# Fitting a minibinder to an ACB domain

How does a small protein grip a surface where oily side chains sit among charges? On this site, a loop bearing methionine and leucine lies beside helices that mix hydrophobic groups with lysine, arginine and aspartate. A partner has to cover the nonpolar parts without stranding the charges away from water.

Our target is an ACB domain-containing protein from Malvaceae, possibly just one domain of the full protein. Every structure and binding outcome here is a prediction, with no measurement behind it.

The target sequence: MGLVEDFQEHANKAKTLPPSTKDADKLILYGLYKQAMVGNVNTDRPGMLSPTDRAKWDAWKAVEGKTKEQAMTEYIAKVKELLGQSAK

The starting minibinder, 89 residues long: SLLDKAIDAFMIYIFRVGVRDGNISKEKLEKLLSLSFSEKIKFFYEEFKDDLRRKLGNIEDKSPYEVVREFYLQVKSDFDNFFYNVSDN

Folding the sequences together gives this model.
């Protein structure tokens, strides 16, 4: 299975994460997803009266510089971790 | 109430962010922290009235409490939609 196909599969699996999944982990997935799909952050940081958009932007900014391939790989690994699919 | 306690904490959070960003003076944060809940509502409303009008639309026929509550609920809804539903990844 190719990297892009594997990434798309795990993006679909991420939709099944339980509601109890930590907010921090959801933000990590969001940042990696944006880095994989778009690349480096390319918008200004949202204003102080938009806290949710700020948290999302900050998560994307935190992975700035990773290649799209690296972001896909890390995204897949994080989804596997959260779903308990890692053998290790 | 639990809602009012959440709104109180939210107003403090926004002011702390404003201080960190350099948009609100430490003196204004200290004043906010010294106020009762109802006084905080009025102070927060007057500080952000123009921003609240831009985000919520017409606020002139609503009390300061109603406006600040509506803003909190909108932010909470945005938060819950993202963090509860991971469909957008």
């Amino acid at each position: 299975m190719g990297l892009v196909e594997d990434f798309q599969e795990h993006a679909n699996k991420a939709k099944t994460l339980p509601p109890s999944t930590k907010d921090a982990d959801k933000l990590i997935l969001y940042g990696l997803y944006k880095q994989a799909m778009v690349g480096n952050v390319n918008t200004d940081r949202p204003g102080m009266l938009s806290p949710t958009d700020r948290a999302k932007w900050d998560a994307w900014k935190a992975v700035e510089g990773k290649t799209k391939e690296q972001a896909m790989t890390e995204y897949i690994a994080k989804v596997k971790e959260l779903l308990g699919q890692s053998a290790k | 109430s639990l809602l009012d306690k959440a709104i109180d904490a939210f107003m403090i959070y926004i002011f702390r962010v404003g201080v960190r960003d350099g948009n609100i003076s430490k003196e204004k944060l200290e004043k906010l922290l010294s106020l009762s809940f109802s006084e905080k509502i009025k102070f927060f409303y007057e500080e952000f009235k123009d921003d609240l009008r831009r985000k919520l639309g017409n606020i002139e026929d609503k009390s300061p409490y109603e406006v600040v509550r509506e803003f909190y609920l909108q932010v909470k809804s945005d938060f819950d939609n993202f963090f509860y539903n991971v469909s957008d990844n």

At the outset, the binder's helices 1, 3 and 4 gather around the target's Met48, Leu49 and Pro51, while the far end of helix 4 rests against the target's Lys26 and Leu27. We compare each step with the baseline, the best design up to that point.

## The binder's tail and helix 4

We begin in the binder's tail, with Asp88 to Phe. Relative to the baseline, this substitution makes the predicted interaction stronger. The aspartate only grazes the target's Tyr33, whereas the ring lies against the target's Ala14, Lys26 and Leu29. Covering that surface plausibly outweighs the loosened contact between binder Tyr13 and target Pro51. We carry Phe88 forward.

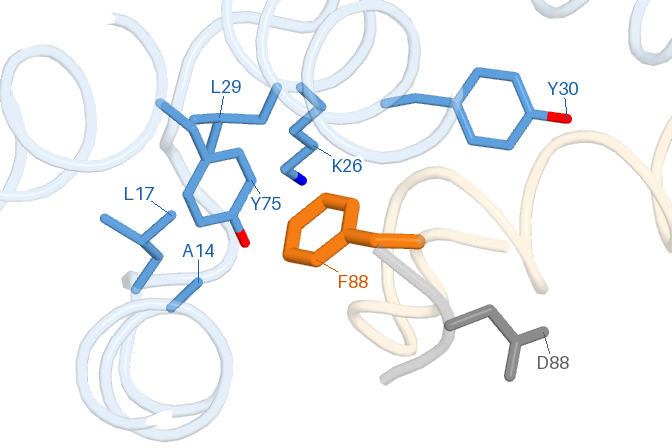
Binder Asp88 to Phe, with the old side chain gray, the new one orange, and target residues including Ala14, Lys26 and Leu29 blue. Here and below, any dashes link polar atoms that lie close in one sampled model; the discussion ignores those that don't recur across predictions.

Next comes Phe79 to Ile, in the binder's helix 4, and the computed verdict is probably a worse binder. The backbone of Phe79 hydrogen-bonds to the target's Thr52, which isoleucine merely brushes. Perhaps a side chain that branches so close to the backbone disturbs how the helix sits. The baseline stands.

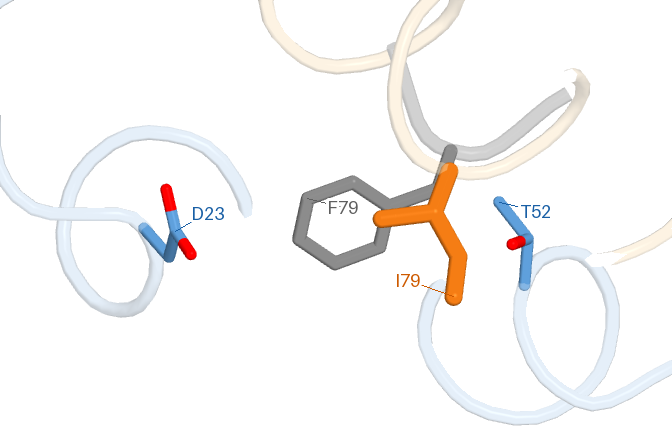
Binder Phe79 to Ile, beside the target's Asp23 and Thr52.

The combination of Val17 to Asn, Phe48 to Leu, Phe83 to Gln and Phe88 to Asn is worth a look, because it greatly impairs predicted binding. Binder position 83 lets go of the target's Asp23, Lys26 and Leu27, and position 88 loses its patch too. In binder helix 3, Leu48 keeps target Met48 but not Leu49, while binder Asn17 stays peripheral. Removing three rings is the likely cost, though we cannot apportion it. We keep none of these.

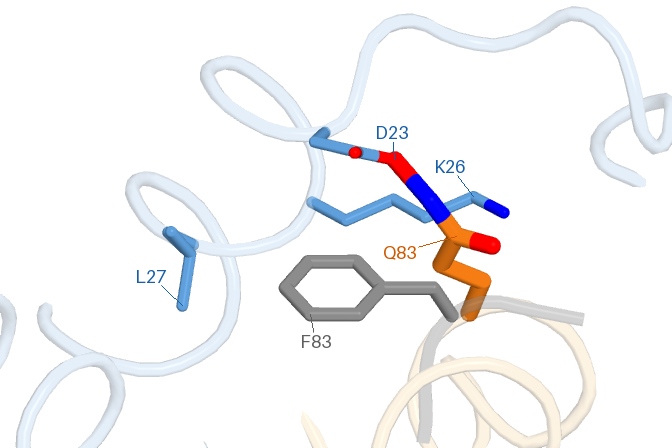
Binder Phe83 to Gln, with the target's Asp23, Lys26 and Leu27.

Should the binder adopt Asn23 to Glu, Glu27 to Lys and Phe83 to His, the target is expected to be held more weakly. Binder Glu23 gains a salt bridge to target Arg54, and binder position 27 stays out of contact. His83 hydrogen-bonds to the target's Asp23 and keeps the backbone bond to Lys26, but lacks phenylalanine's packing. Polar contacts seem a poor exchange for that cover, and the baseline is unchanged.

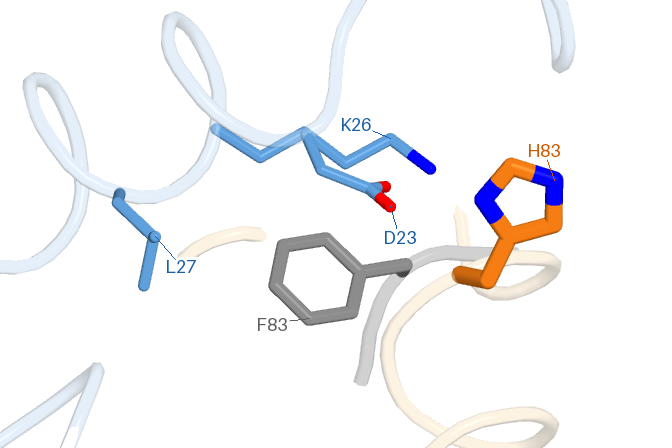
Binder Phe83 to His, near the target's Asp23, Lys26 and Leu27.

If Asp21 to Asn, Phe79 to Asp and Phe88 to Tyr are engineered into this binder, the target is predicted to find it a far looser partner. No reliable arrangement of the complex emerges, so we can reason only from the old contacts. Binder Asp21, in helix 1, pairs with the target's Arg45 and Arg54, and neutralizing it may hurt, as may a new charge beside target Thr52. We set the variant aside.

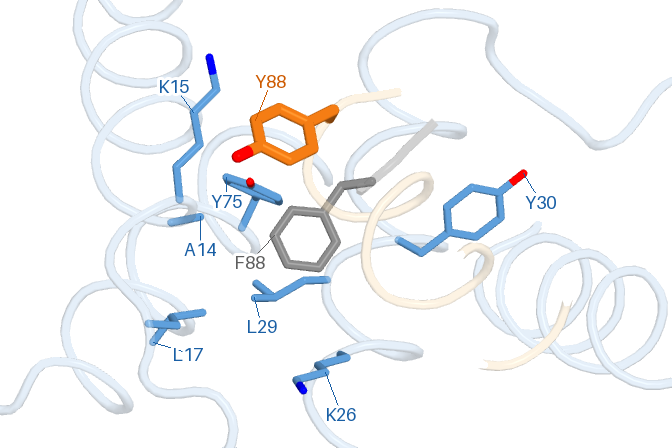
Binder Phe88 to Tyr, overlaid on the earlier design's pose, among the target's Ala14, Lys26, Leu29 and Tyr30.

## Around the target's Leu49, Pro51 and Thr52

Relative to the baseline, Leu2 to Glu, Tyr13 to Trp and Phe71 to Ile together make the modelled interaction stronger. In binder helix 1, position 2 has no lasting contact, but Trp13 settles on the target's Pro51, which tyrosine scarcely reaches. In helix 4, the smaller Ile71 still meets target Leu49. Binder Leu52 now joins it there, and binder Asn23 reaches target Met48. The loop may simply nest better, though no single substitution can claim the gain. All three enter the baseline.

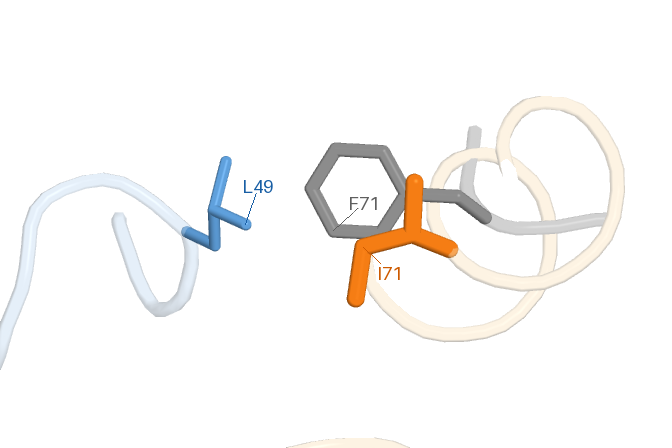
Binder Phe71 to Ile, next to the target's Leu49.

For Ile24 to Ser, Leu52 to Ile, Phe79 to Glu and Phe83 to Gln, the prediction reads: probably a much worse binder. Binder Ile52 retains target Leu49, but Ser24 and Gln83 make no lasting contact, and Glu79 loses the bond to target Thr52. The binder shifts, its Tyr84 moving onto the target's Ala14, Lys26 and Leu29 as its Phe82 leaves target Tyr30. Helix 4 appears to have lost an anchor, and nothing carries forward.

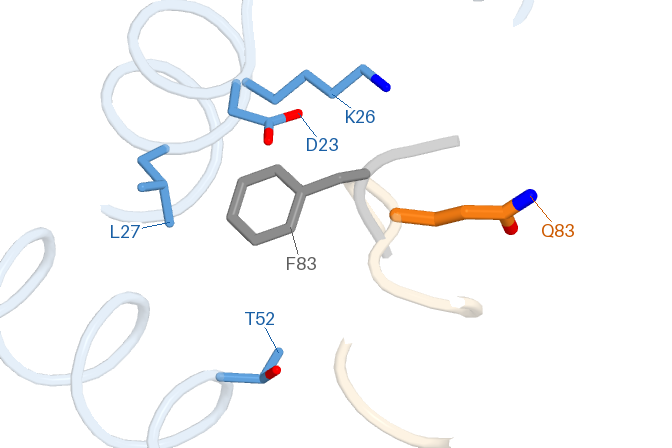
Binder Phe83 to Gln, with the target's Asp23, Lys26, Leu27 and Thr52.

The step combining Asp8 to Glu, Phe48 to Asn, Phe79 to Arg and Phe83 to His deserves attention, because it impairs computed binding. Binder position 8 remains out of contact, Asn48 only skims the target's Met48 and Leu49, Arg79 hardly reaches target Thr52, and His83 disengages. Again the binder shifts, suggesting that these polar groups together cannot seat it as the rings do. We stay with the baseline.

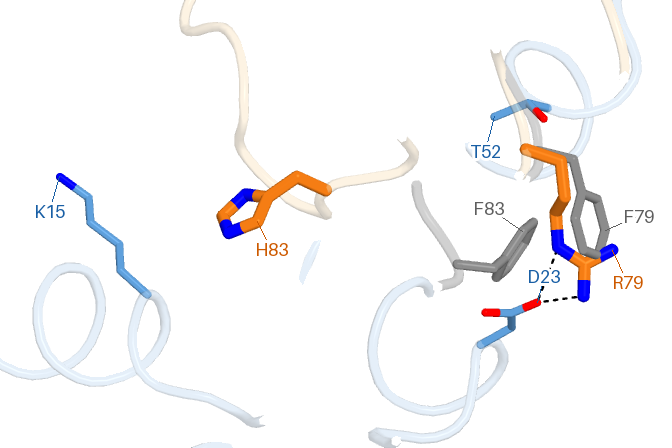
Binder Phe83 to His and Phe79 to Arg, with the old binder overlaid on the new pose, near the target's Lys15, Asp23 and Thr52.

Should Trp13 to Tyr be adopted alone, the target is predicted to be held about equally tightly. Either ring now rests on the target's Pro51, and binder Asp78 comes near the like-charged target Asp53 without evident cost. Tryptophan's extra bulk therefore seems unnecessary, but with no gain from the exchange, Trp13 stays.

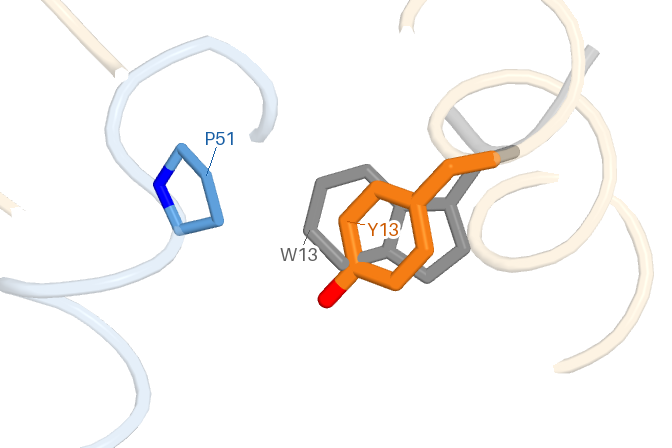
Binder Trp13 to Tyr, beside the target's Pro51.

If we build in Phe79 to Gln, the modelled target finds an essentially unchanged partner. Glutamine preserves the backbone hydrogen bond to target Thr52. Set beside the isoleucine result, this suggests that local backbone geometry matters more here than an aromatic ring. The baseline keeps Phe79.

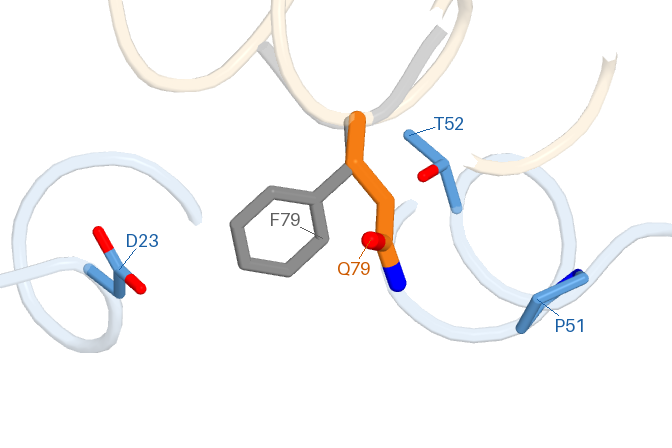
Binder Phe79 to Gln, with the target's Asp23, Pro51 and Thr52.

## The contact faces of binder helices 3 and 4

Against the baseline, Ile24 to Trp, Phe83 to Arg and Tyr84 to Gly make the predicted interaction weaker. There are new contacts: binder Trp24 covers target Met48, and Arg83 forms a salt bridge with target Asp23. But position 83 gives up target Leu27, binder Phe82 leaves target Tyr30, and binder Phe79 loses its hydrogen bond. Those losses may dominate, and glycine may also loosen helix 4. We pass over this set.

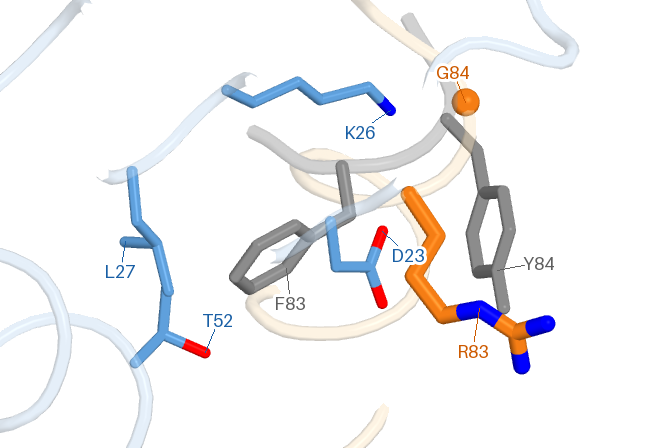
Binder Phe83 to Arg and Tyr84 to Gly, near the target's Asp23, Lys26 and Leu27.

Now take Asp21 to Lys, Val75 to Ala, Phe82 to Tyr and Phe83 to Lys. By computation, this is probably a far worse binder, and it cannot be placed with confidence. In the baseline, Val75 meets target Pro51, and Phe82 fits among the target's Lys26, Leu27, Tyr30, Thr52 and Lys56. Altering both along with Phe83, while putting a positive charge opposite two target arginines, could undermine both ends of the interface. The baseline remains.

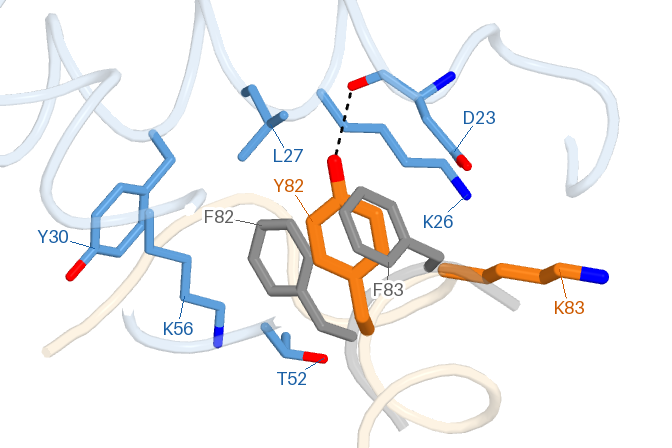
Binder Phe82 to Tyr and Phe83 to Lys, among the target's Asp23, Lys26, Leu27, Tyr30 and Lys56.

Ile24 to Val, Leu52 to Tyr and Lys55 to Tyr merit a look, because together they sharply impair predicted binding. Again we have no trustworthy structure. In binder helix 3, Leu52 normally touches target Leu49 and Lys55 hydrogen-bonds to target Ser50, so two tyrosines might crowd the loop and disrupt that bond. None is retained.

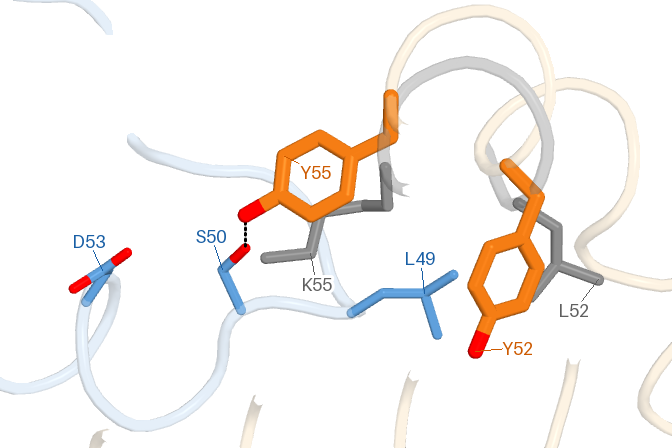
Binder Lys55 to Tyr and Leu52 to Tyr, beside the target's Leu49, Ser50 and Asp53.

Should the binder take on Glu2 to Leu, Asn23 to Glu, Asp51 to Glu and Phe79 to Leu, its computed hold on the target is weaker. Yet binder Glu23 pairs with the target's Arg45 and Arg54, and Glu51 hydrogen-bonds to the target loop's backbone. On the other side, Leu79 trades the bond to target Thr52 for packing, and binder Phe82 leaves target Lys26. The contacts do not clearly explain the net loss. We keep the baseline.

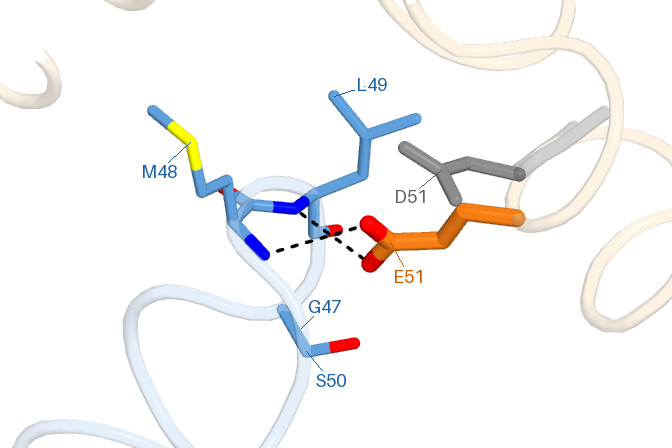
Binder Asp51 to Glu, along the target's Gly47, Met48, Leu49 and Ser50.

With Asp51 to Thr, Leu52 to Ile and Phe83 to Trp engineered in, the target is expected to find the binder a much looser partner. Both helix 3 positions still meet target Leu49, although binder Ile71 no longer does. Trp83 loses target Leu27 and the backbone bond to Lys26, and binder Phe79 and Phe82 lose contacts as well. The larger ring may fit poorly, but this step does not isolate it. All three are dropped.

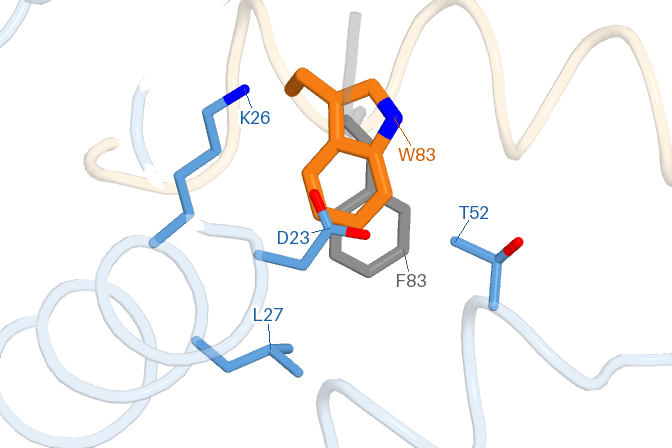
Binder Phe83 to Trp, with the target's Asp23, Lys26 and Leu27.

## The target's loop and its neighboring arginines

Relative to the baseline, Asp51 to Glu alone makes the predicted interaction neither stronger nor weaker. Aspartate already touches target Leu49. Glutamate, one methylene longer, also reaches target Gly47 and hydrogen-bonds to the backbone of Met48 and Leu49. Those bonds may only repay the cost of shedding water and ordering a longer side chain. Asp51 stays in the baseline.

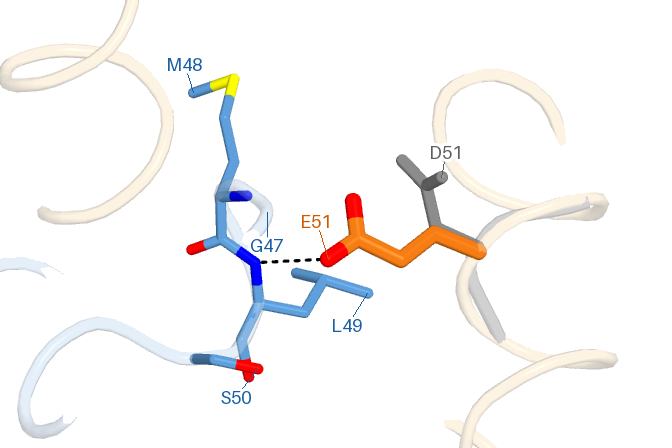
Binder Asp51 to Glu, beside the target's loop from Gly47 to Ser50.

For Ile14 to Phe, Gly18 to Trp and Phe82 to Leu, the modelled verdict is probably a far worse binder, with no dependable pose to inspect. In the baseline's helix 1, Ile14 lies against the target's Met48 and Leu49, and Gly18 just brushes that methionine. Large rings could collide with the loop, while leucine may underfill the space Phe82 occupies. We leave these behind.

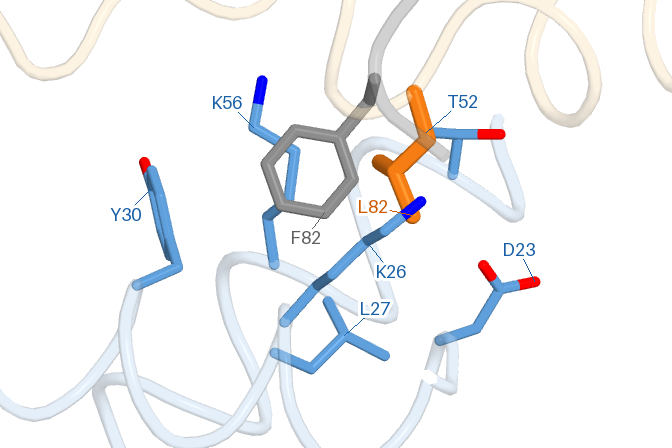
Binder Phe82 to Leu, among the target's Lys26, Leu27, Tyr30, Thr52 and Lys56.

Asn23 to Glu, by itself, is worth examining, because it doesn't appreciably move predicted binding. This binder loop residue keeps its contact with target Met48 and adds a salt bridge to target Arg54. Water competes well for charges, which may explain the lack of benefit. The baseline keeps Asn23.

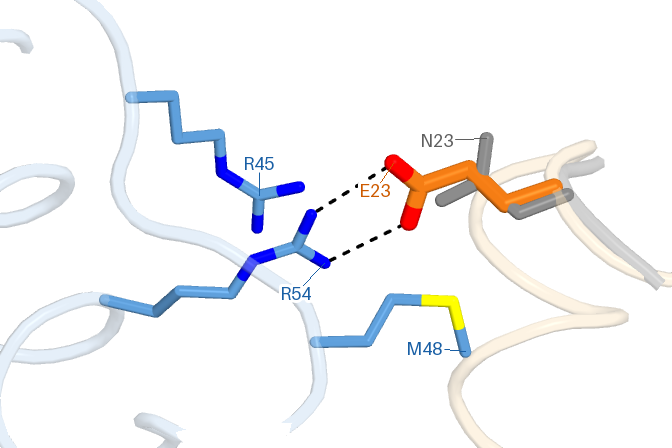
Binder Asn23 to Glu, near the target's Arg45, Met48 and Arg54.

Should Glu2 to Leu, Trp13 to Tyr, Val17 to Asn and Asp51 to Glu be adopted together, the target is predicted to be held more tightly. Binder Glu51 again bonds to the target loop's backbone, and Leu2 makes no lasting contact. Binder Asn17 gives up target Met48, while binder Ile14 joins Tyr13 on target Pro51. Binder Phe79 loses its hydrogen bond, so that bond appears dispensable. Since Tyr13 and Glu51 are each neutral alone, the gain may come from the other substitutions or from the combination. We adopt all four.

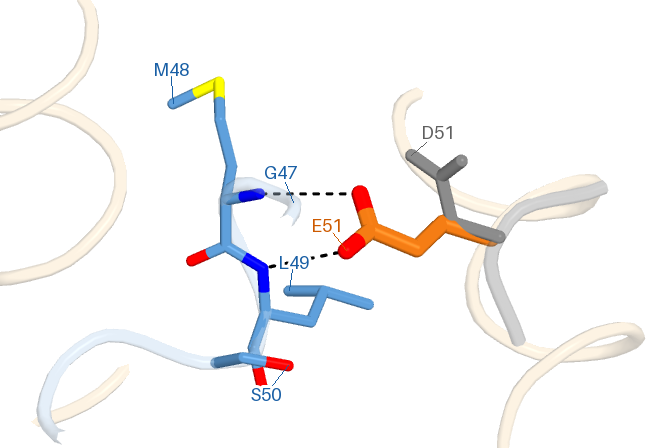
Binder Asp51 to Glu, with the target's Gly47, Met48, Leu49 and Ser50.

## The interface as a whole

That baseline is the best design of the series, with a confidently modelled interface and predicted binding far better than the start's. It differs from the start by Val17 to Asn, Asp51 to Glu, Phe71 to Ile and Asp88 to Phe.

Its sequence: SLLDKAIDAFMIYIFRNGVRDGNISKEKLEKLLSLSFSEKIKFFYEEFKDELRRKLGNIEDKSPYEVVREIYLQVKSDFDNFFYNVSFN

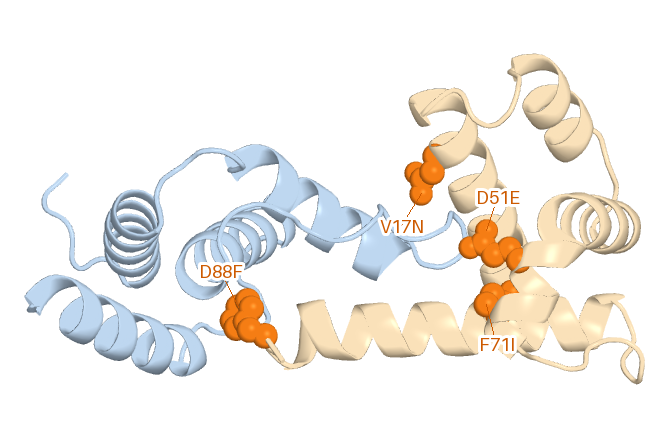
The whole final complex, with the target pale blue, the binder pale orange, and side chains that differ from the start as orange spheres.

So what does this target want? The predictions favor two hydrophobic patches. On the target's helices, binder Phe82 and Phe83 cover the region around Lys26 and Leu27, and Phe88 ends up against target Tyr30. Phe88 is the only substitution that improves predicted binding in a step of its own. Every variant replacing Phe82 or Phe83 fares worse, though always alongside other changes.

At the loop, binder Phe44, Phe48, Leu52 and Ile71 surround target Leu49, binder Asn23 and Ile24 meet target Met48, and binder Tyr13, Ile14 and Val75 cover target Pro51. Polar groups complete the fit: binder Asp21 faces the target's Arg45 and Arg54, Lys55 bonds to target Ser50, and Glu51 reaches the loop's backbone. There is some latitude, with tyrosine or tryptophan at binder position 13, either acid at 51, and phenylalanine or glutamine at 79.

The predictions disfavor isoleucine at binder position 79, along with combinations that make positions 48 or 83 polar, remove the acid at 21, or push bulky rings toward the target's loop. Above all, they favor preserving close nonpolar packing, since an added salt bridge or hydrogen bond brings no computed gain here on its own.